# Shaping a nanobody against a HigB family toxin

The surface this nanobody covers combines nonpolar side chains on β-strands with polar and charged ones on neighbouring helices. It belongs to a HigB family toxin from a type II toxin-antitoxin system of Alphaproteobacteria. All structures and binding outcomes here are computed, and none is measured in an experiment.

Target sequence: MRIIARNTITDFAANHPETRAPLEHWFRITKAAEWNTPQEVLASFSKSKVLNAERVRFEIGGGDYRLIAAFDFRRKIVFIKFIGTHAEYDRIDALTVSKH

Starting nanobody: EVQLVESGGRLVRTGGSLRLSCAASGRTSSIAAFGWFRQAPGKEREVVAAIDVRYGVTWHADFVKGRFTISRDNAKNTVYLQMNSLKPEDTAVYYCAAERDSDSPDDDDYWGQGTQVTVSS

Predicted complex (target, then binder):
Amino acid sequence: MRIIARNTITDFAANHPETRAPLEHWFRITKAAEWNTPQEVLASFSKSKVLNAERVRFEIGGGDYRLIAAFDFRRKIVFIKFIGTHAEYDRIDALTVSKH
Amino acid sequence: EVQLVESGGRLVRTGGSLRLSCAASGRTSSIAAFGWFRQAPGKEREVVAAIDVRYGVTWHADFVKGRFTISRDNAKNTVYLQMNSLKPEDTAVYYCAAERDSDSPDDDDYWGQGTQVTVSS
Repeated sequence: MRIIARNTITDFAANHPETRAPLEHWFRITKAAEWNTPQEVLASFSKSKVLNAERVRFEIGGGDYRLIAAFDFRRKIVFIKFIGTHAEYDRIDALTVSKH
Repeated sequence: EVQLVESGGRLVRTGGSLRLSCAASGRTSSIAAFGWFRQAPGKEREVVAAIDVRYGVTWHADFVKGRFTISRDNAKNTVYLQMNSLKPEDTAVYYCAAERDSDSPDDDDYWGQGTQVTVSS
């Protein structure tokens, strides 16, 4: 998959150095993948959760962190929508991050 | 060795429209995607929109959906952000960024210096 807004990983890892290795792992697996459906994503990331037809939530760093990505499965493109701590994730609407 | 130069930021009234431009120069053939980001005083930098170079697929943040449109002129290596129905909350420095297709998340992105957009009531 081609991953867009890659700087969201580097910005987050700069403020949370413990996430660098698990975010790199997520990036490398996702970069190499050619997923066609959300179900194929779950086969690679068994602790992930499908939020809707295009969005998947991932656990990062043993579940301390959450990543939300939106997928264009036809074009094999992934957009990073959110990275944050478990607490920050609990405070947001994972299906609608912003309403305005 | 890519240089990005934003332009078009200015003061506009609430409900107004504005078009930002980002001219890319240098070794632009390695660029896989462009993005618009913004940072308001005291806030974290946030992604506004992105466009894929290969297919021209666009993404917009949920907070600008229906109001802002990213586009690209391939011949000019120029990326645009059309901003309609502007609100005071859209006041920020807007940055253009370019990403290479990289196997490492640690590769640096290219950034412009930013252009100020101010929306008055």

Numbering is sequential along each chain and follows no antibody scheme. Toxin residues are marked "target"; all others belong to the binder, whose variable loops are CDR1, CDR2 and CDR3. Each candidate makes one substitution in the template, the best design so far, and is compared with it.

## CDR2 and CDR3 beside the target's N-terminal segment

What does R54→G do in CDR2?

Prediction: Binding is expected to be much weaker. R54 only grazes target R2, yet the glycine candidate cannot be placed reliably. So faint a contact does not explain the loss, though glycine may loosen the loop.

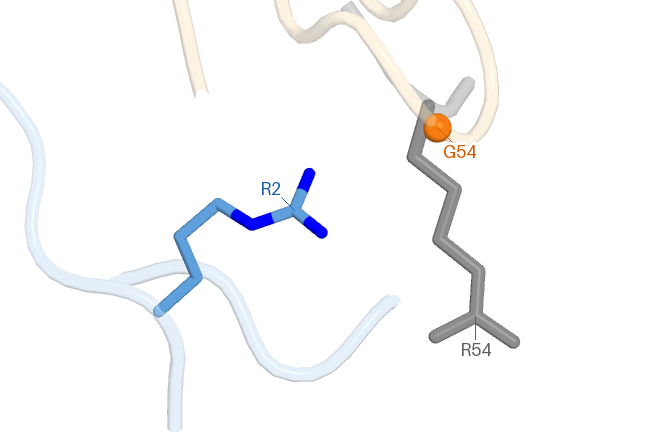
R54→G beside target R2, with the old side chain in gray, the new in orange and the target in blue. The close-ups each come from a single predicted structure, whose polar contacts are dashed; the text follows the consensus of the predictions, so the two can differ.

How does E99→W fare in CDR3?

Prediction: The substitution is predicted to be very damaging. E99 rests against target A5 and R6 and hydrogen-bonds to their backbone. With tryptophan, no convincing complex forms, plausibly because its bulky ring cannot accept those bonds.

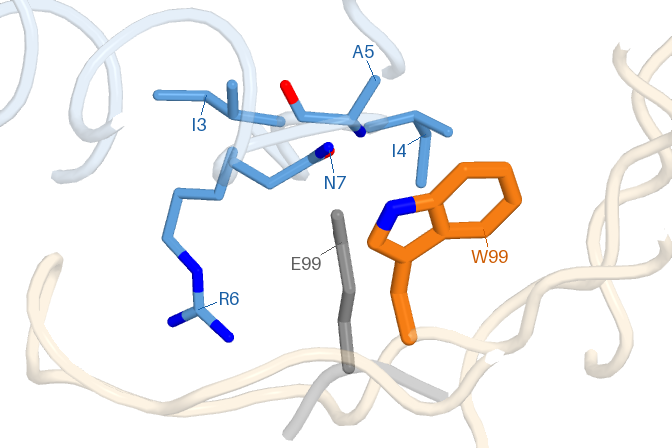
E99→W with target I3 through N7.

What follows from D109→Y, later in CDR3?

Prediction: Predicted binding is greatly reduced. D109 forms a salt bridge with target R6 and lies against target N7, whereas tyrosine leaves the binding arrangement uncertain. Either lost charge or added bulk could be responsible.

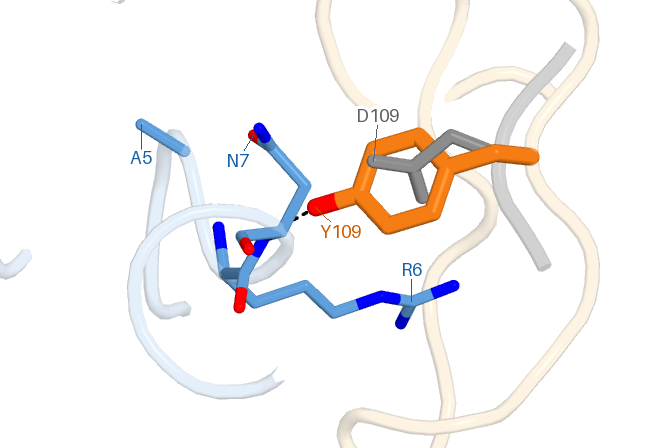
D109→Y with target A5, R6 and N7.

## CDR2 on the strands

What happens with V57→R in CDR2?

Prediction: This candidate is expected to be a far weaker binder. V57 sits against target R75 and I77. Arginine would bring a long, positive side chain beside another, which may be why no dependable placement emerges.

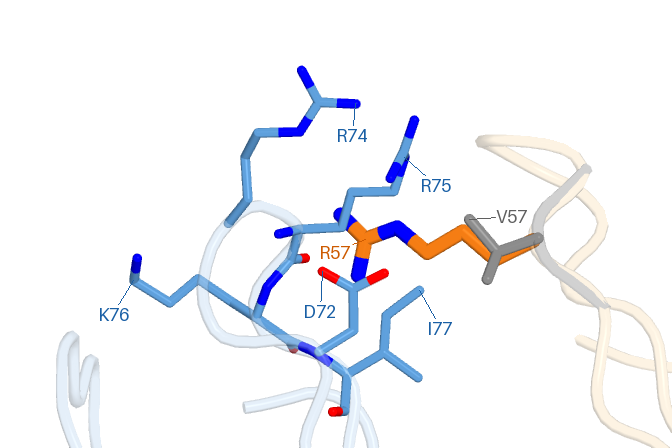
V57→R, overlaid on the template's pose, near target D72, R75 and I77.

And the opposite charge, V57→D?

Prediction: Predicted binding is again much weaker, and the complex is unresolved. Aspartate could in principle pair with target R75, but it suits target I77 poorly. The two results suggest that valine's nonpolar surface matters here.

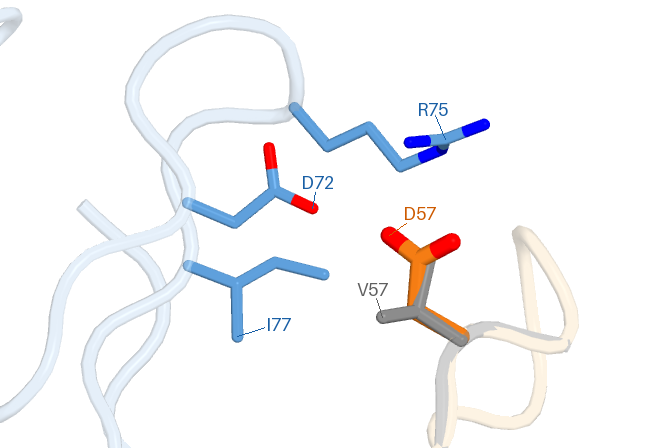
V57→D, overlaid on the template's pose, near target D72, R75 and I77.

What comes of reversing a CDR2 charge with D52→R?

Prediction: The reversal is expected to reduce affinity sharply. D52 makes a salt bridge with target R2 and touches target I77. The arginine candidate has no trustworthy fit, consistent with attraction turning into repulsion.

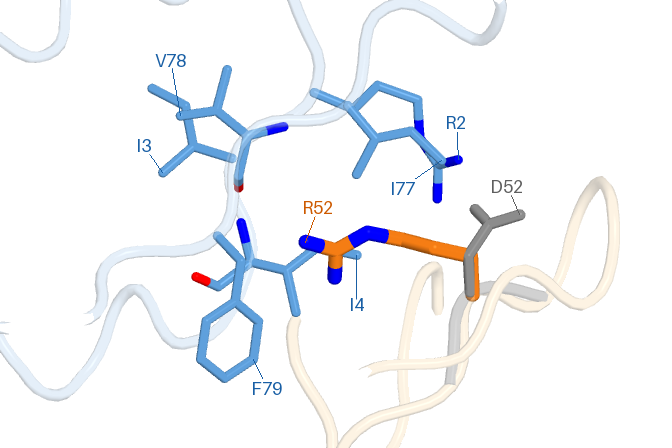
D52→R, overlaid on the template's pose, near target R2, I4, I77 and F79.

## CDR3 against the helices

How does S102→D affect CDR3?

Prediction: Predicted binding is weaker. Serine brushes target R6, F27 and K31; aspartate only skims that lysine, without a salt bridge. Elsewhere, W59 trades target I77 for target K81, V47 leaves target F79, and P105 leaves target E24. The added charge seems to unsettle the fit without gaining a partner.

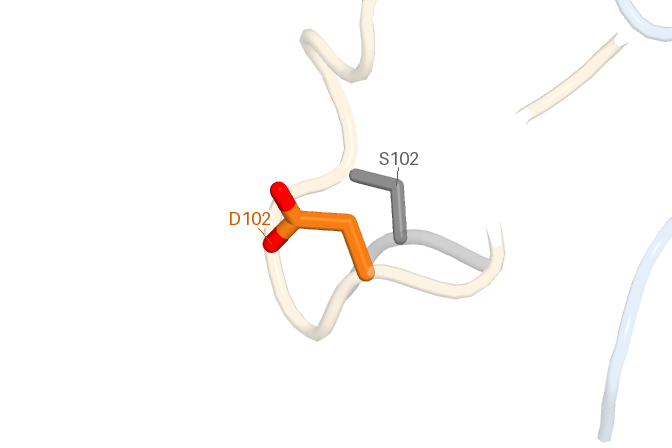
S102→D, with the template overlaid on the new pose and no target residue near enough to draw.

What does E99→M do in the same loop?

Prediction: Methionine is predicted to be highly damaging, and the binder's position becomes unclear. It is close to glutamate in size, so bulk alone is an unlikely cause. Like tryptophan, it lacks the carboxylate that bonds to the backbone of target A5 and R6.

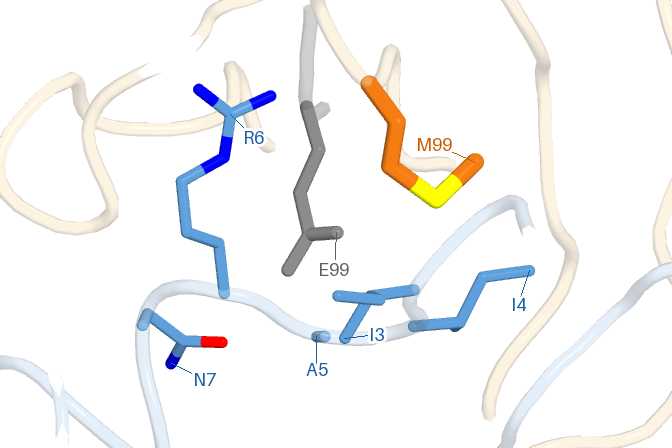
E99→M with target I3 through N7.

What about S102→W?

Prediction: A much weaker binder is expected. Serine's light contacts with target R6, F27 and K31 give way to an uncertain complex. Taken with the aspartate result, this suggests a place for a small, uncharged residue.

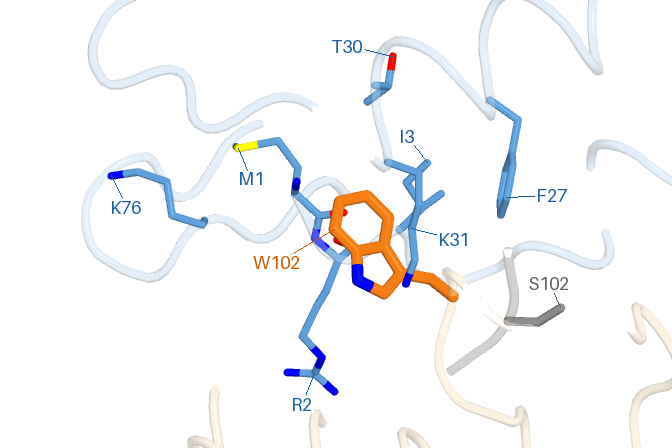
S102→W, overlaid on the template's pose, near target F27, T30 and K31.

How does CDR3 respond to D106→A?

Prediction: Predicted binding is essentially unchanged, and the template keeps D106. Aspartate forms a salt bridge with target R20 but also lies near the negative target E24. Alanine merely grazes target T10, so losing an attraction and a repulsion together may roughly cancel.

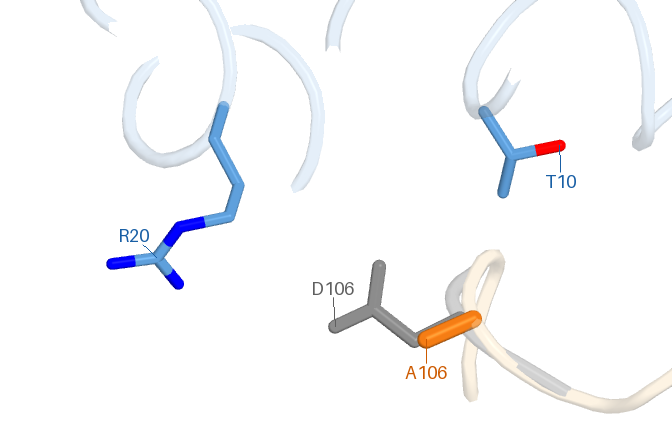
D106→A with target T10 and R20.

## The strand face around target F79

What is the effect of W59→I in CDR2?

Prediction: Predicted binding is stronger. Tryptophan covers target I4, I77 and F79, while isoleucine settles against target A70, F79 and K81. V57 now reaches target F79 as V47 leaves it, and the P105 backbone gains a hydrogen bond to target R6. A smaller hydrophobic side chain may let the binder seat better. I59 enters the template.

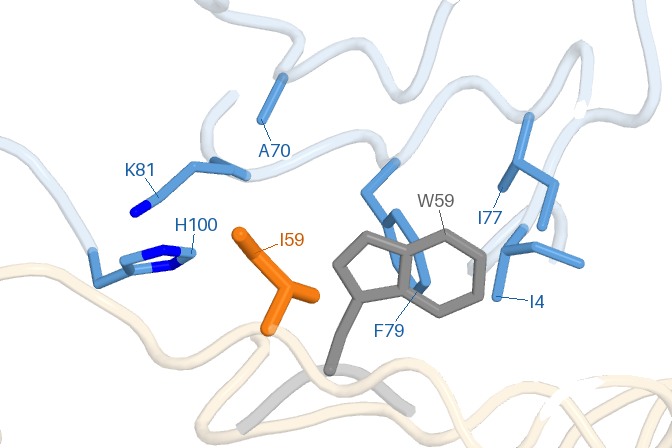
W59→I among target I4, A70, I77, F79 and K81.

## CDR3 around target R6 and N7

What does D109→V do in this template?

Prediction: Valine is expected to enhance affinity. Aspartate's salt bridge with target R6 and hydrogen bond to target N7 give way to packing against target R6, N7 and T10. Target R6 finds other partners: a salt bridge with E99 and a hydrogen bond with the S104 backbone. The charge at 109 thus looks dispensable, and tyrosine's earlier problem was more likely its size. V109 is carried forward alongside I59.

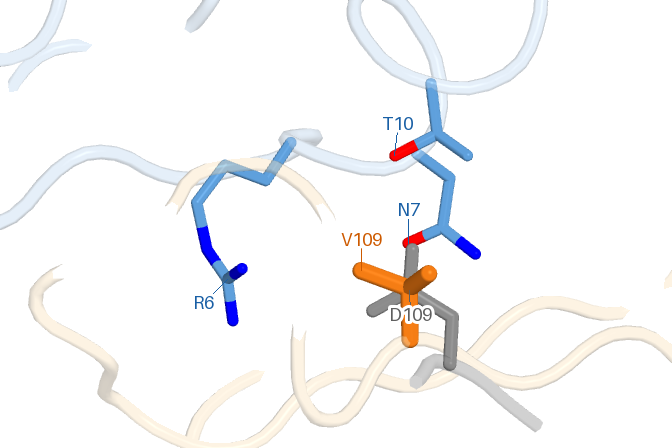
D109→V with target R6, N7 and T10.

What if V109→A shortens that side chain?

Prediction: Predicted binding is reduced. Alanine makes a backbone hydrogen bond to target N7 but loses valine's packing across target R6, N7 and T10. The site appears to suit something larger than alanine and smaller than tyrosine.

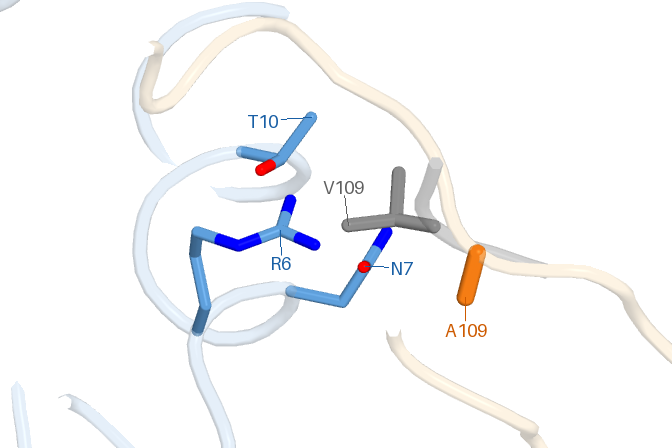
V109→A with target R6, N7 and T10.

How does R100→N fare in CDR3?

Prediction: This candidate is expected to be a weaker binder. Both residues hydrogen-bond to target R6 through their backbone, so the contacts do not explain the difference.

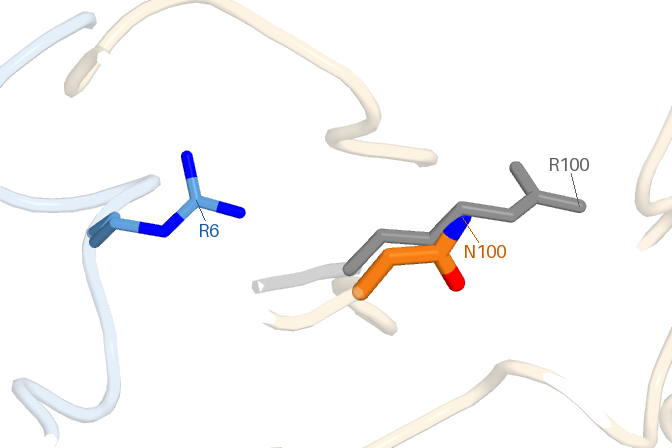
R100→N beside target R6.

What happens with Y110→L at the end of CDR3?

Prediction: Leucine is predicted to be damaging. The backbone hydrogen bond to target N7 survives. However, E99 gains contact with target N7 while losing target I4 and its salt bridge with target R6, and P105 leaves target I9. Tyrosine may help hold the loop in shape.

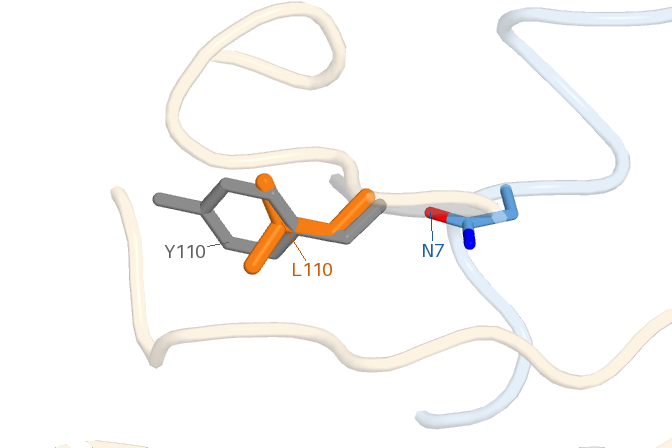
Y110→L beside target N7.

## The contacts at target R75 and R20

What follows from Y55→R in CDR2?

Prediction: Predicted binding is far weaker. Tyrosine lies against target R75 and I77, whereas arginine hydrogen-bonds to the backbone of target R75. The whole binder shifts, parting A33 from target I4 and F37 from target T8. The ring's packing probably helps set the binder's orientation.

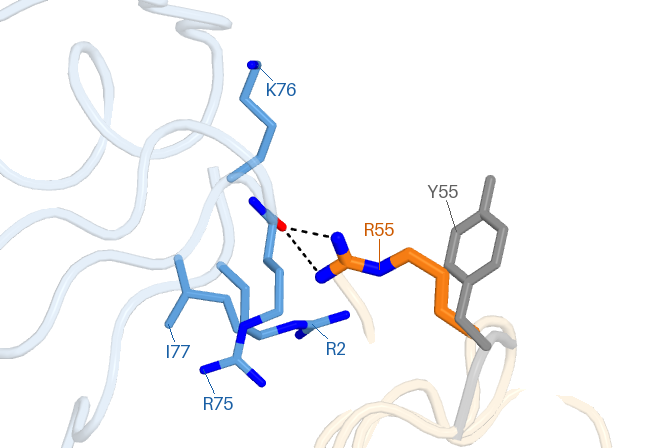
Y55→R, with the template overlaid on the new pose, near target R2, R75 and I77.

What does D106→L do in CDR3?

Prediction: It is expected to reduce affinity greatly. In this template, D106 hydrogen-bonds to target T10 as well as pairing with target R20. Leucine only skims target R6, T10, R20 and E24, and framework contacts with target T8 and H16 disappear. Since alanine is tolerated in the earlier template, lost charge alone is a doubtful explanation; leucine's bulk or the changed template may matter.

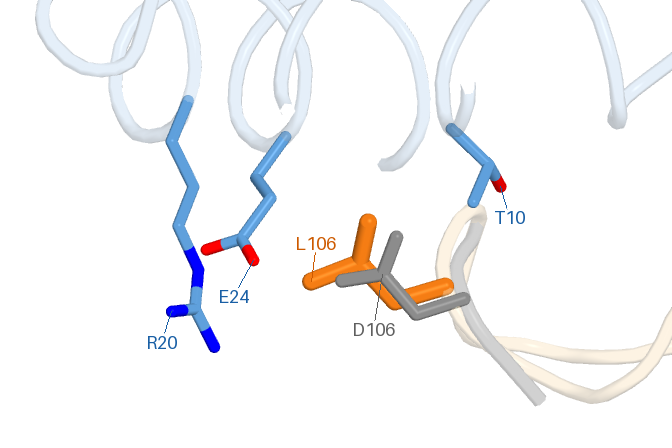
D106→L with target T10, R20 and E24.

## CDR2 and CDR1 over the nonpolar patch

How does V57→T fare in CDR2?

Prediction: Predicted binding is weaker. Valine touches target R75 and F79, while threonine keeps only the phenylalanine. The two are similar in shape, so the polar hydroxyl is the likely cost, in line with the larger losses for charged residues here.

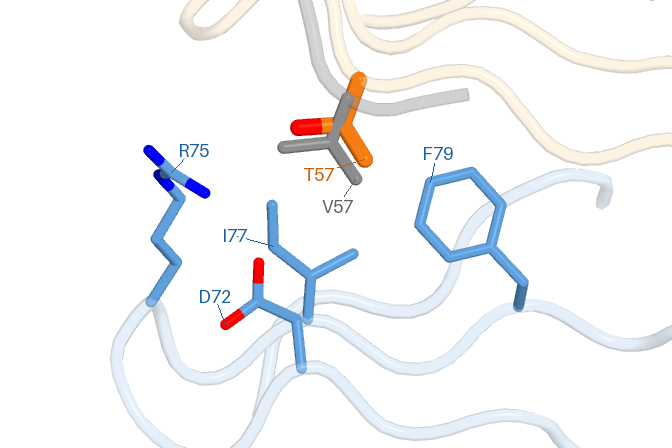
V57→T with target D72, R75, I77 and F79.

What is the effect of A33→R in CDR1?

Prediction: Arginine is predicted to be severely damaging. Alanine's methyl group sits against target I4, and its replacement yields no reliable complex. There is probably too little room for a long, charged side chain.

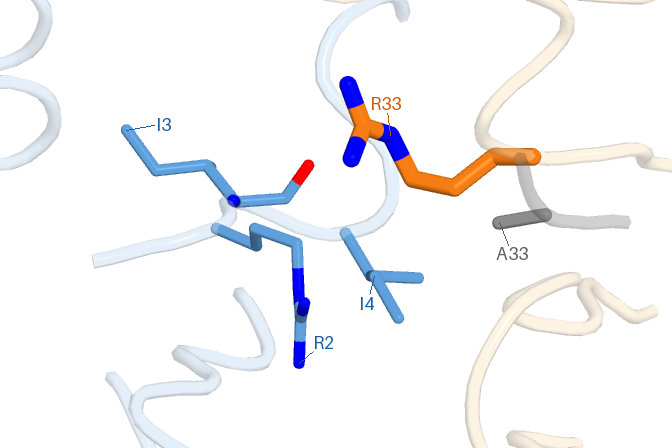
A33→R with target R2, I3 and I4.

## The whole interface

The best design carries W59→I and D109→V. Its predicted binding is much stronger than the starting nanobody's, although confidence in the modelled interface is moderate.

Final sequence: EVQLVESGGRLVRTGGSLRLSCAASGRTSSIAAFGWFRQAPGKEREVVAAIDVRYGVTIHADFVKGRFTISRDNAKNTVYLQMNSLKPEDTAVYYCAAERDSDSPDDDVYWGQGTQVTVSS

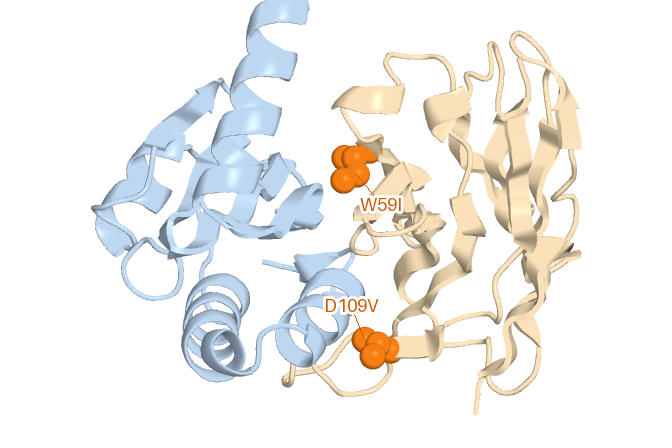
The final complex, with the target pale blue, the binder pale orange and the side chains from W59→I and D109→V as orange spheres.

On the strands around target I4, I77 and F79, the predictions favor close, largely nonpolar packing: a small residue at 33, an aromatic ring at 55, valine at 57 and isoleucine over tryptophan at 59. Beside this patch, they favor keeping the acidic D52 opposite target R2.

Around target R6 and N7, they favor glutamate at 99 to accept backbone hydrogen bonds and a compact, branched hydrophobic residue at 109. Position 102 does best small and uncharged, while 106 suits aspartate and tolerates alanine in the starting design. R54, R100 and Y110 are worth keeping, even though their side chains make little direct contact.

The predictions argue against arginine at 33, 52 or 55, charge or polarity at 57, nonpolar replacements at 99, leucine at 106, and large rings at 102 or 109.